Researcher: The surface to be covered, on a DUF4062 domain-containing protein from Clostridium algidicarnis, is a patch of helices and loops where hydrophobic side chains lie among charged ones. The binder is a 63-residue minibinder with two helices.

The target: MKGCVLMIFRPRIFISSTLSENLNVRSEIETFFLSIGAEAMLYEKNLTPSVNIMTYRKDILDADFIIFTVKSQYGNRTEAGISGTHEELQIALEANIPKHVYIKLEDGESDAKELIEEIDNNKISYYYFKDDEGLLKRIKETTFTIAKEIMLKKVEDAQLPKVLLKR

The starting binder: NRNDEGLTPEERYMNAVEDLLEKSEEIDSGGPTDPNYIAAFALMNRIAILRVEYLEDKRRRAQ

Here is the predicted structure of the unmutated complex.
Amino acid sequence: MKGCVLMIFRPRIFISSTLSENLNVRSEIETFFLSIGAEAMLYEKNLTPSVNIMTYRKDILDADFIIFTVKSQYGNRTEAGISGTHEELQIALEANIPKHVYIKLEDGESDAKELIEEIDNNKISYYYFKDDEGLLKRIKETTFTIAKEIMLKKVEDAQLPKVLLKR
Amino acid sequence: NRNDEGLTPEERYMNAVEDLLEKSEEIDSGGPTDPNYIAAFALMNRIAILRVEYLEDKRRRAQ
Repeated sequence: MKGCVLMIFRPRIFISSTLSENLNVRSEIETFFLSIGAEAMLYEKNLTPSVNIMTYRKDILDADFIIFTVKSQYGNRTEAGISGTHEELQIALEANIPKHVYIKLEDGESDAKELIEEIDNNKISYYYFKDDEGLLKRIKETTFTIAKEIMLKKVEDAQLPKVLLKR
Repeated sequence: NRNDEGLTPEERYMNAVEDLLEKSEEIDSGGPTDPNYIAAFALMNRIAILRVEYLEDKRRRAQ
């Protein structure tokens, strides 16, 4: 069959969270999205000579959706003066990339207060979870909402009449 | 009126987006299931194809 390229919907989901707290669950999230025909973008799997801020920023800007997970740690500050997760949030906000935030319920004081405050200040909706099993469950439960937000963003970018988009 | 015969690429795309919005209301009231995931991705794949056709038609008309 020749001459017609069938474009299959394969969303690219960027996963933003501290590696120190989340390495295993990031892999589980990747496995889930692959199982439903999406693609997860993980920083730790793209550690080549091109892993600099320009390549990193390009991966975020190319994402169709971003999942942020926030636990107790703010993360190590980069040379930009803020954590990697915090910088990724700022890039996503600047580029108006669809996003969900998942925040762990903590009993104690959180080092991630600055990040949570920026999430609140920007009116970003978030979901709570208690542990990694609960995080994965919440992501699975919100998968259709993720897919819908991706597709509605693509419709908006194609400049169809907005009155149809607000049904 | 979901018959695509005689529709422009824009109309086909818009109708598929309307189908997504309607399906979204069904899923929101019933919660996620395996058939709902399959239905959602099938619809998204169709919309992605129609989006390509719409953008190509729009580019062609702009020439």

Modeller: Every structure and outcome here is a computed prediction, with no laboratory measurement behind it. Each variant carries mutations in the binder and is compared with the template, the best design so far.

Researcher: Is combining p.Tyr13Lys, p.Phe41Ile and p.Ala48Leu expected to enhance or reduce affinity?

Modeller: It is expected to reduce it. In the template, Tyr13 on helix 1 touches target Val155 and Leu160, while Phe41 and Ala48 on helix 2 meet target Ile36 and Phe9. The variant has no reliable placement; losing aromatic packing may contribute.

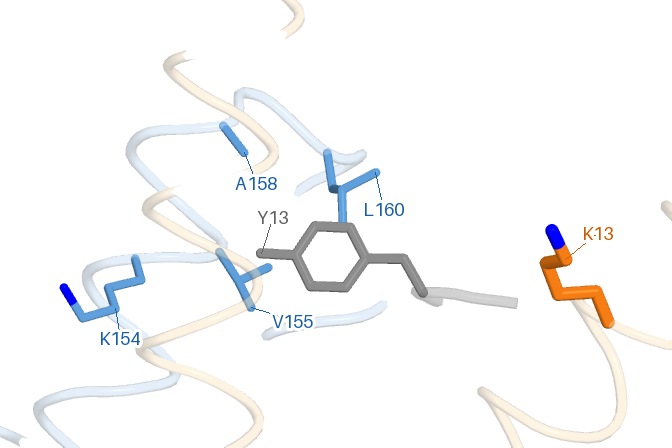
The p.Tyr13Lys mutation is overlaid on the template's pose, old side chain gray and new orange, with target Val155 and Leu160 in blue. The close-ups each come from a single predicted structure, whose polar contacts are dashed; only those that persist from model to model count as bonds in the text.

Researcher: Does p.Ile47Leu improve recognition of the target?

Modeller: No, predicted recognition worsens. Binder Ile47, on helix 2, rests against target Met151. Leucine is similarly hydrophobic, so shape may matter, though its contacts are uncertain.

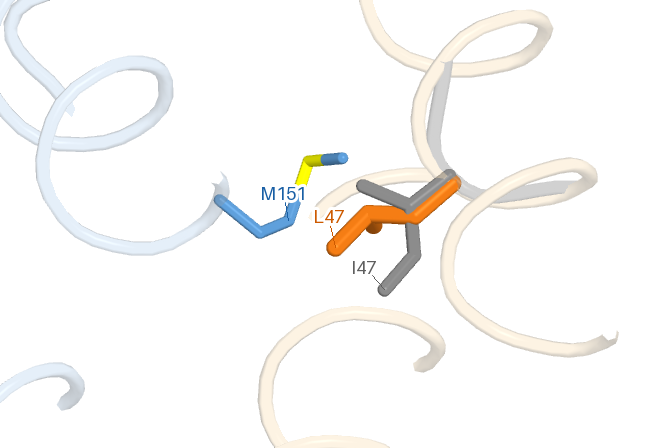
The p.Ile47Leu mutation is overlaid on the template's pose beside target Met151.

Researcher: True or false: p.Leu21Tyr strengthens binding.

Modeller: False; modelled binding weakens. Binder Leu21, on helix 1, contacts target Leu152. A larger, more polar ring may fit poorly, but no dependable pose confirms that.

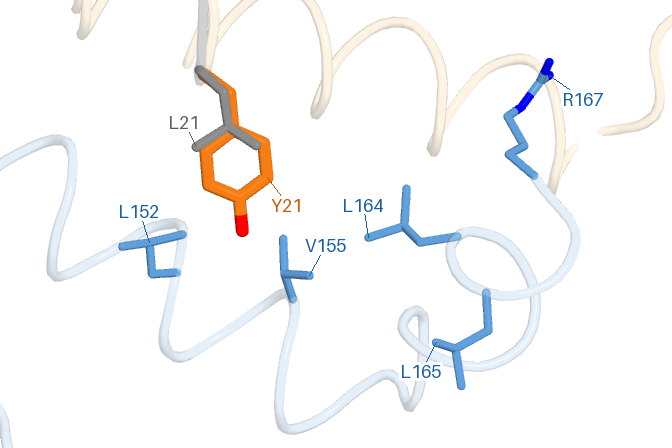
Target Leu152, Val155 and Leu164 are shown with p.Leu21Tyr.

Researcher: Should p.Tyr54Trp raise or lower affinity?

Modeller: It is expected to lower it. Binder Tyr54, on helix 2, lies against target Ala158 and Leu160. Tryptophan cannot be placed confidently and may be too bulky.

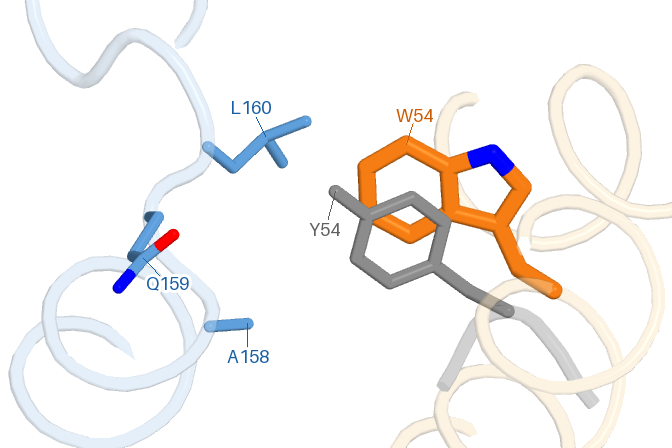
Target Ala158, Gln159 and Leu160 are shown with p.Tyr54Trp.

Researcher: Does p.Tyr13Arg confer better recognition?

Modeller: No, computed recognition worsens, and the pose is uncertain. Both arginine and lysine bring charge where tyrosine meets target Val155 and Leu160, which probably suits those hydrophobic partners poorly.

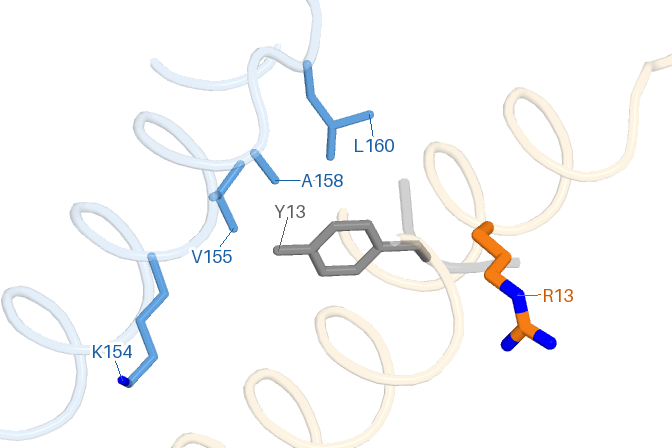
The p.Tyr13Arg mutation is overlaid on the template's pose near target Val155 and Leu160.

Researcher: True or false: p.Tyr13His, p.Tyr37Asn and p.Ala48Leu together strengthen binding.

Modeller: False; predicted binding weakens, with no settled pose. The template's Tyr37, on helix 2, touches target Thr143. Shrinking both tyrosines may sacrifice packing, or leucine may crowd target Phe9.

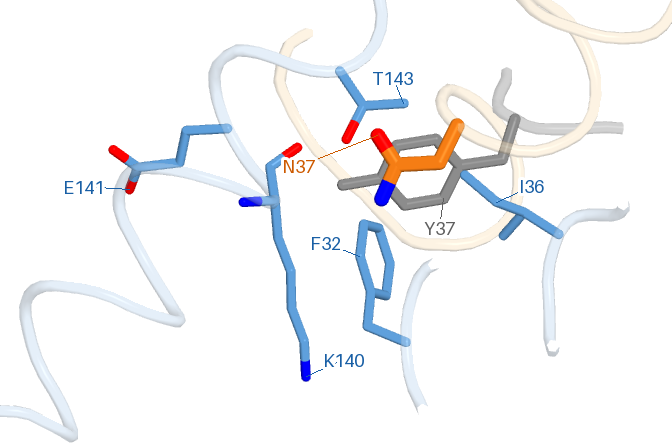
Target Phe32, Lys140 and Thr143 are shown with p.Tyr37Asn.

Researcher: Is the set p.Glu18Asp, p.Ile49Phe and p.Arg51Glu affinity-enhancing or affinity-reducing?

Modeller: It is expected to be reducing. In the template, Glu18 forms a salt bridge with target Arg167, Ile49 touches target Leu6, and Arg51 hydrogen-bonds to the backbone of target Lys154. Glutamate cannot donate that bond, but the new contacts are unresolved and any of these mutations could be responsible.

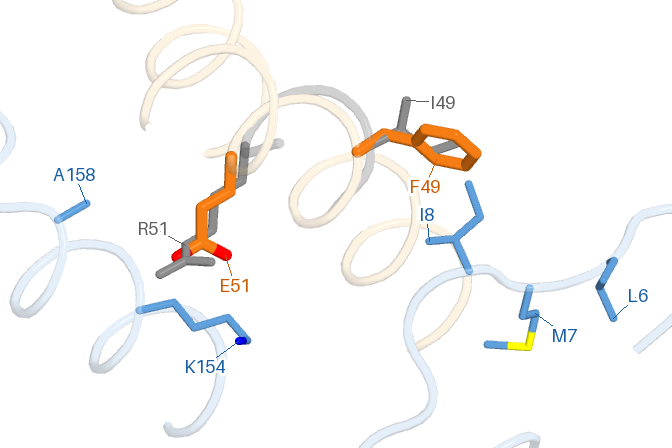
Target Leu6 and Lys154 are shown with p.Arg51Glu and p.Ile49Phe.

Researcher: Do p.Glu10Asn, p.Met14Gln and p.Leu21Val improve recognition?

Modeller: No, modelled recognition worsens. Along the template's helix 1, Glu10 meets target Leu160, Met14 meets target Leu160, Pro161 and Leu164, and Leu21 meets target Leu152. The variant docks uncertainly, perhaps because it offers less hydrophobic surface.

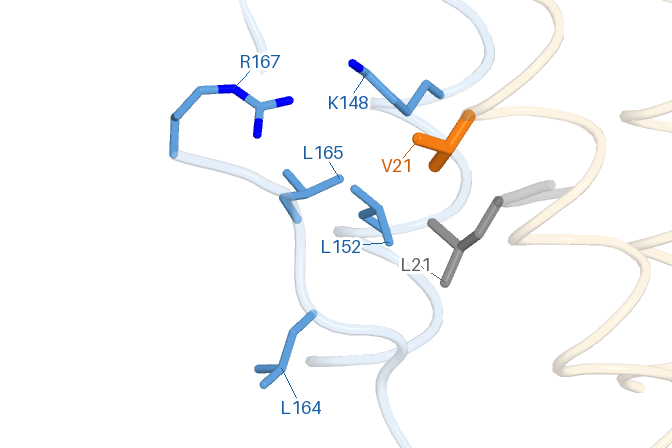
Target Leu152 and Leu164 are shown with p.Leu21Val.

Researcher: True or false: p.Tyr37Phe, p.Met44Ile and p.Leu55Val tighten binding.

Modeller: False; computed binding weakens. On helix 2, Tyr37 touches target Thr143, Leu55 touches target Ala158, and Met44 reaches target Phe9, Ala147 and Met151. Branched isoleucine might fit less well than flexible methionine, but its effect is not isolated and the pose is unclear.

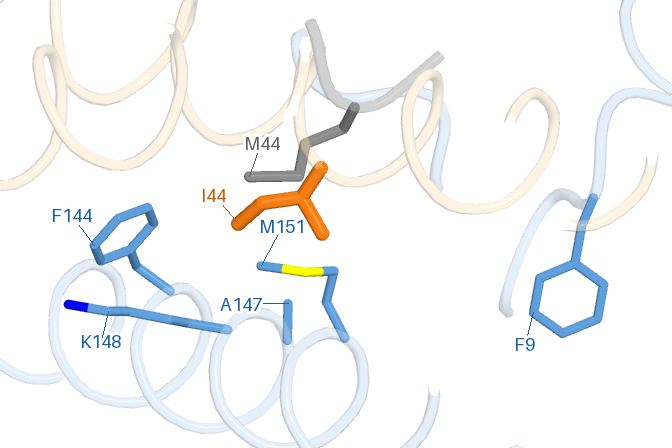
Target Phe9, Ala147 and Met151 are shown with p.Met44Ile.

Researcher: Is p.Arg51Ala expected to enhance or reduce affinity?

Modeller: It is expected to enhance it greatly, and this variant becomes the template. Arginine's contacts with target Lys154 give way to alanine against target Leu160, and the binder shifts. Its Asp34 gains a salt bridge with target Lys140, while Tyr37 and Ile38 reach target Phe144 and Ser35. Binder Glu10, Met14 and Glu18 lose target Leu160, Leu164 and Arg167, respectively. Removing a long, charged side chain plausibly lets helix 2 settle better.

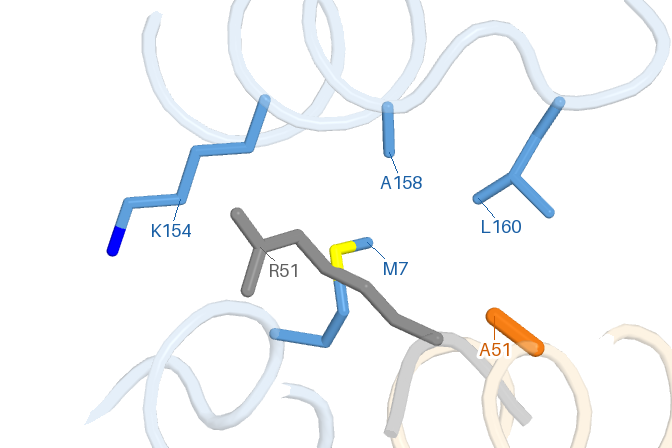
Target Lys154 and Leu160 are shown with p.Arg51Ala.

Researcher: Do p.Ser24Trp and p.Ala51Tyr improve recognition?

Modeller: No, predicted recognition worsens sharply. Binder Ser24, on helix 1, touches target Phe144 and hydrogen-bonds to target Lys148, while Ala51 sits against target Leu160. No trustworthy pose emerges; a large ring may overfill either site.

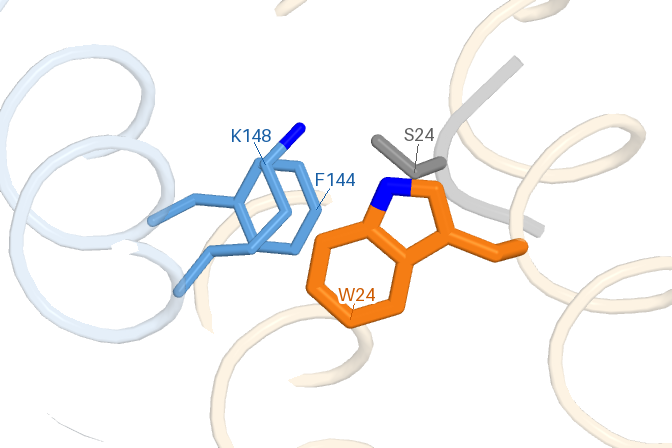
The p.Ser24Trp mutation is overlaid on the template's pose beside target Phe144 and Lys148.

Researcher: True or false: p.Glu25Asp, p.Ile38Tyr and p.Ala48Ile strengthen binding.

Modeller: False; modelled binding is far weaker. In the template, Glu25 pairs with target Arg167, Ile38 meets target Ser35, and Ala48 just grazes target Met7. Added bulk on helix 2 may obstruct docking, although the variant's contacts are unknown.

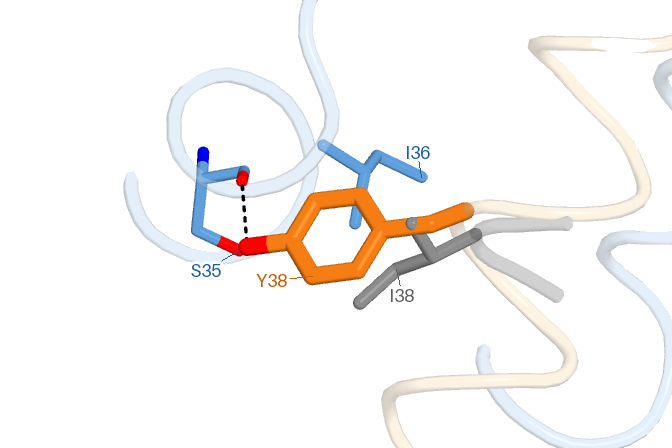
Target Ser35 and Ile36 are shown with p.Ile38Tyr.

Researcher: Should p.Glu22Asp, p.Ser24Asp and p.Glu25Asp raise or lower affinity?

Modeller: They are expected to raise it, and all three enter the template. Binder Asp24 stays against target Phe144 and replaces serine's hydrogen bond to target Lys148 with a salt bridge. Asp25 preserves the pairing with target Arg167, and position 22 has no lasting contact before or after. Binder Leu20, Leu21 and Asn45 also gain packing with target Met151, Leu165 and Ile8, respectively. The new charge pair is a plausible cause, but it is not tested alone.

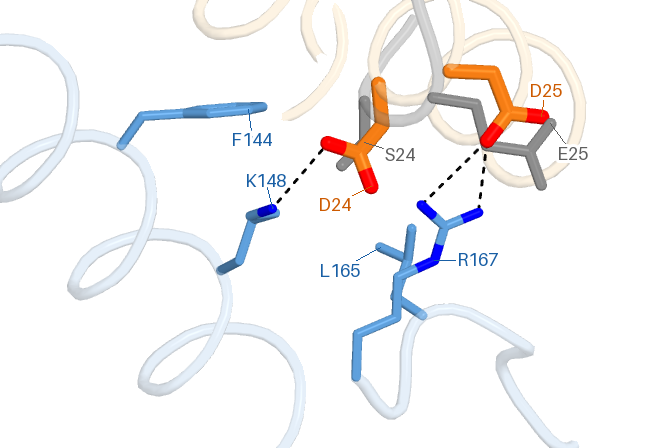
Target Phe144, Lys148 and Arg167 are shown with p.Ser24Asp and p.Glu25Asp.

Researcher: Does p.Ala51Arg confer better recognition?

Modeller: No, computed recognition is much worse. Binder Ala51 now nestles against target Leu6 and Leu160, and restoring arginine leaves no reliable pose. Like the tyrosine-containing variant, this suggests there is little room here.

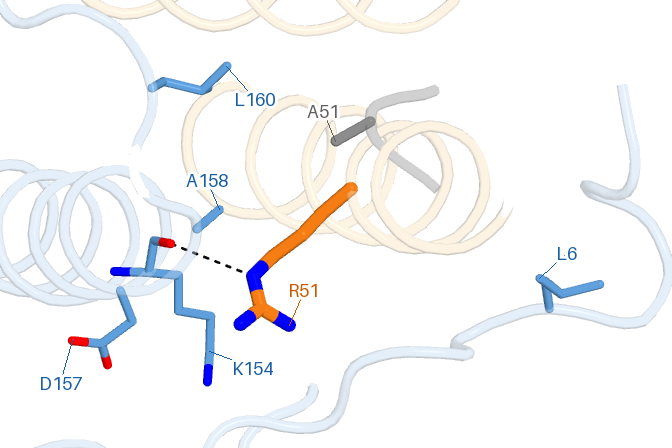
Target Leu6, Lys154 and Leu160 are shown with p.Ala51Arg.

Researcher: True or false: p.Leu21Phe, p.Asp24Ala and p.Tyr37Lys strengthen binding.

Modeller: False; predicted binding weakens greatly, and placement is uncertain. In the template, Leu21 touches target Leu165, Asp24 pairs with target Lys148, and Tyr37 lies against target Phe32, Lys140 and Phe144. Alanine cannot form the salt bridge, lysine may repel target Lys140, and phenylalanine adds bulk; their effects cannot be separated.

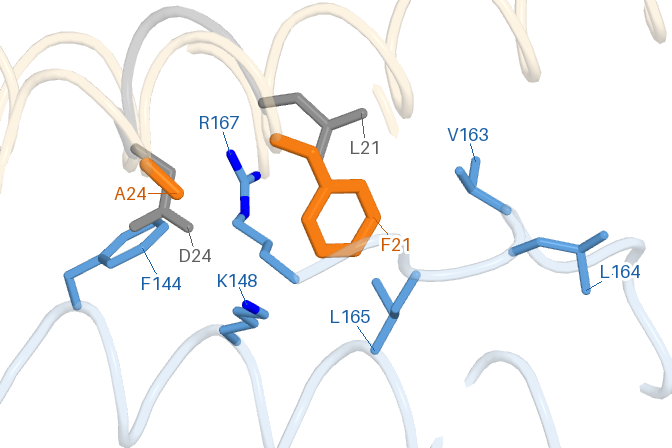
Target Phe144, Lys148 and Leu165 are shown with p.Leu21Phe and p.Asp24Ala.

Researcher: Are p.Asn45Asp and p.Lys58Arg expected to enhance or reduce affinity?

Modeller: They are expected to enhance it, and both helix 2 mutations are kept. Binder position 45 still touches target Ile8 but trades a hydrogen bond to the backbone of target Phe9 for a salt bridge with target Arg10. Where Lys58 only brushes target Gln159, Arg58 hydrogen-bonds to the backbone of target Ala158 and Gln159. Either gain might outweigh binder Ala51 losing contact with target Leu160.

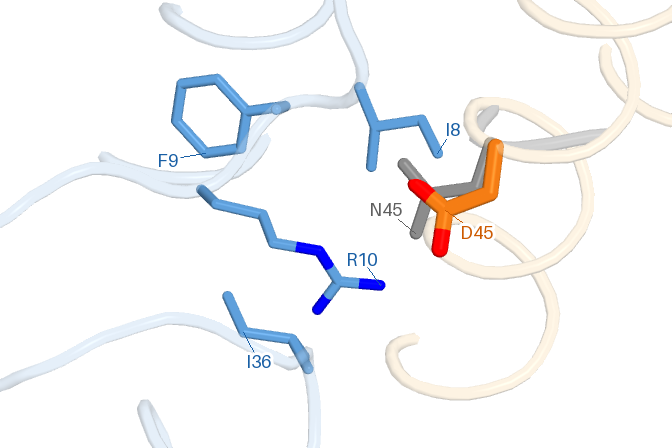
Target Ile8, Phe9 and Arg10 are shown with p.Asn45Asp.

Researcher: Which design is best overall?

Modeller: The one carrying p.Glu22Asp, p.Ser24Asp, p.Glu25Asp, p.Asn45Asp, p.Arg51Ala and p.Lys58Arg. Its interface is confidently modelled, and its predicted binding is far better than the starting binder's.

Its sequence: NRNDEGLTPEERYMNAVEDLLDKDDEIDSGGPTDPNYIAAFALMDRIAILAVEYLEDRRRRAQ

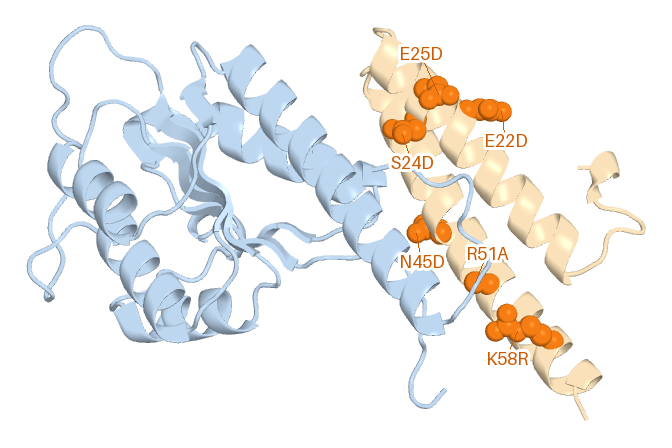
The whole final complex shows the target in pale blue and the binder in pale orange, with side chains that differ from the start as orange spheres.

Researcher: What does this target want from a binder?

Modeller: The predictions favor a hydrophobic centre, with binder Tyr37, Phe41, Met44 and Ile47 covering the patch around target Phe144, Ala147 and Met151. Binder Tyr13 and Tyr54 supply rings for target Leu160 and Pro161. Around these, they favor aspartates at binder positions 24, 34 and 45, facing target Lys148, Lys140 and Arg10, and an arginine at 58 that reaches the target's backbone.

The clearest preference is a small side chain, alanine, at binder position 51. The predictions argue against arginine there, positive charge at 13, aromatic rings at 21, leucine at 47 and tryptophan at 54. Extra bulk at 24, 38 or 48 also looks unfavorable, though that evidence comes only from combined mutations.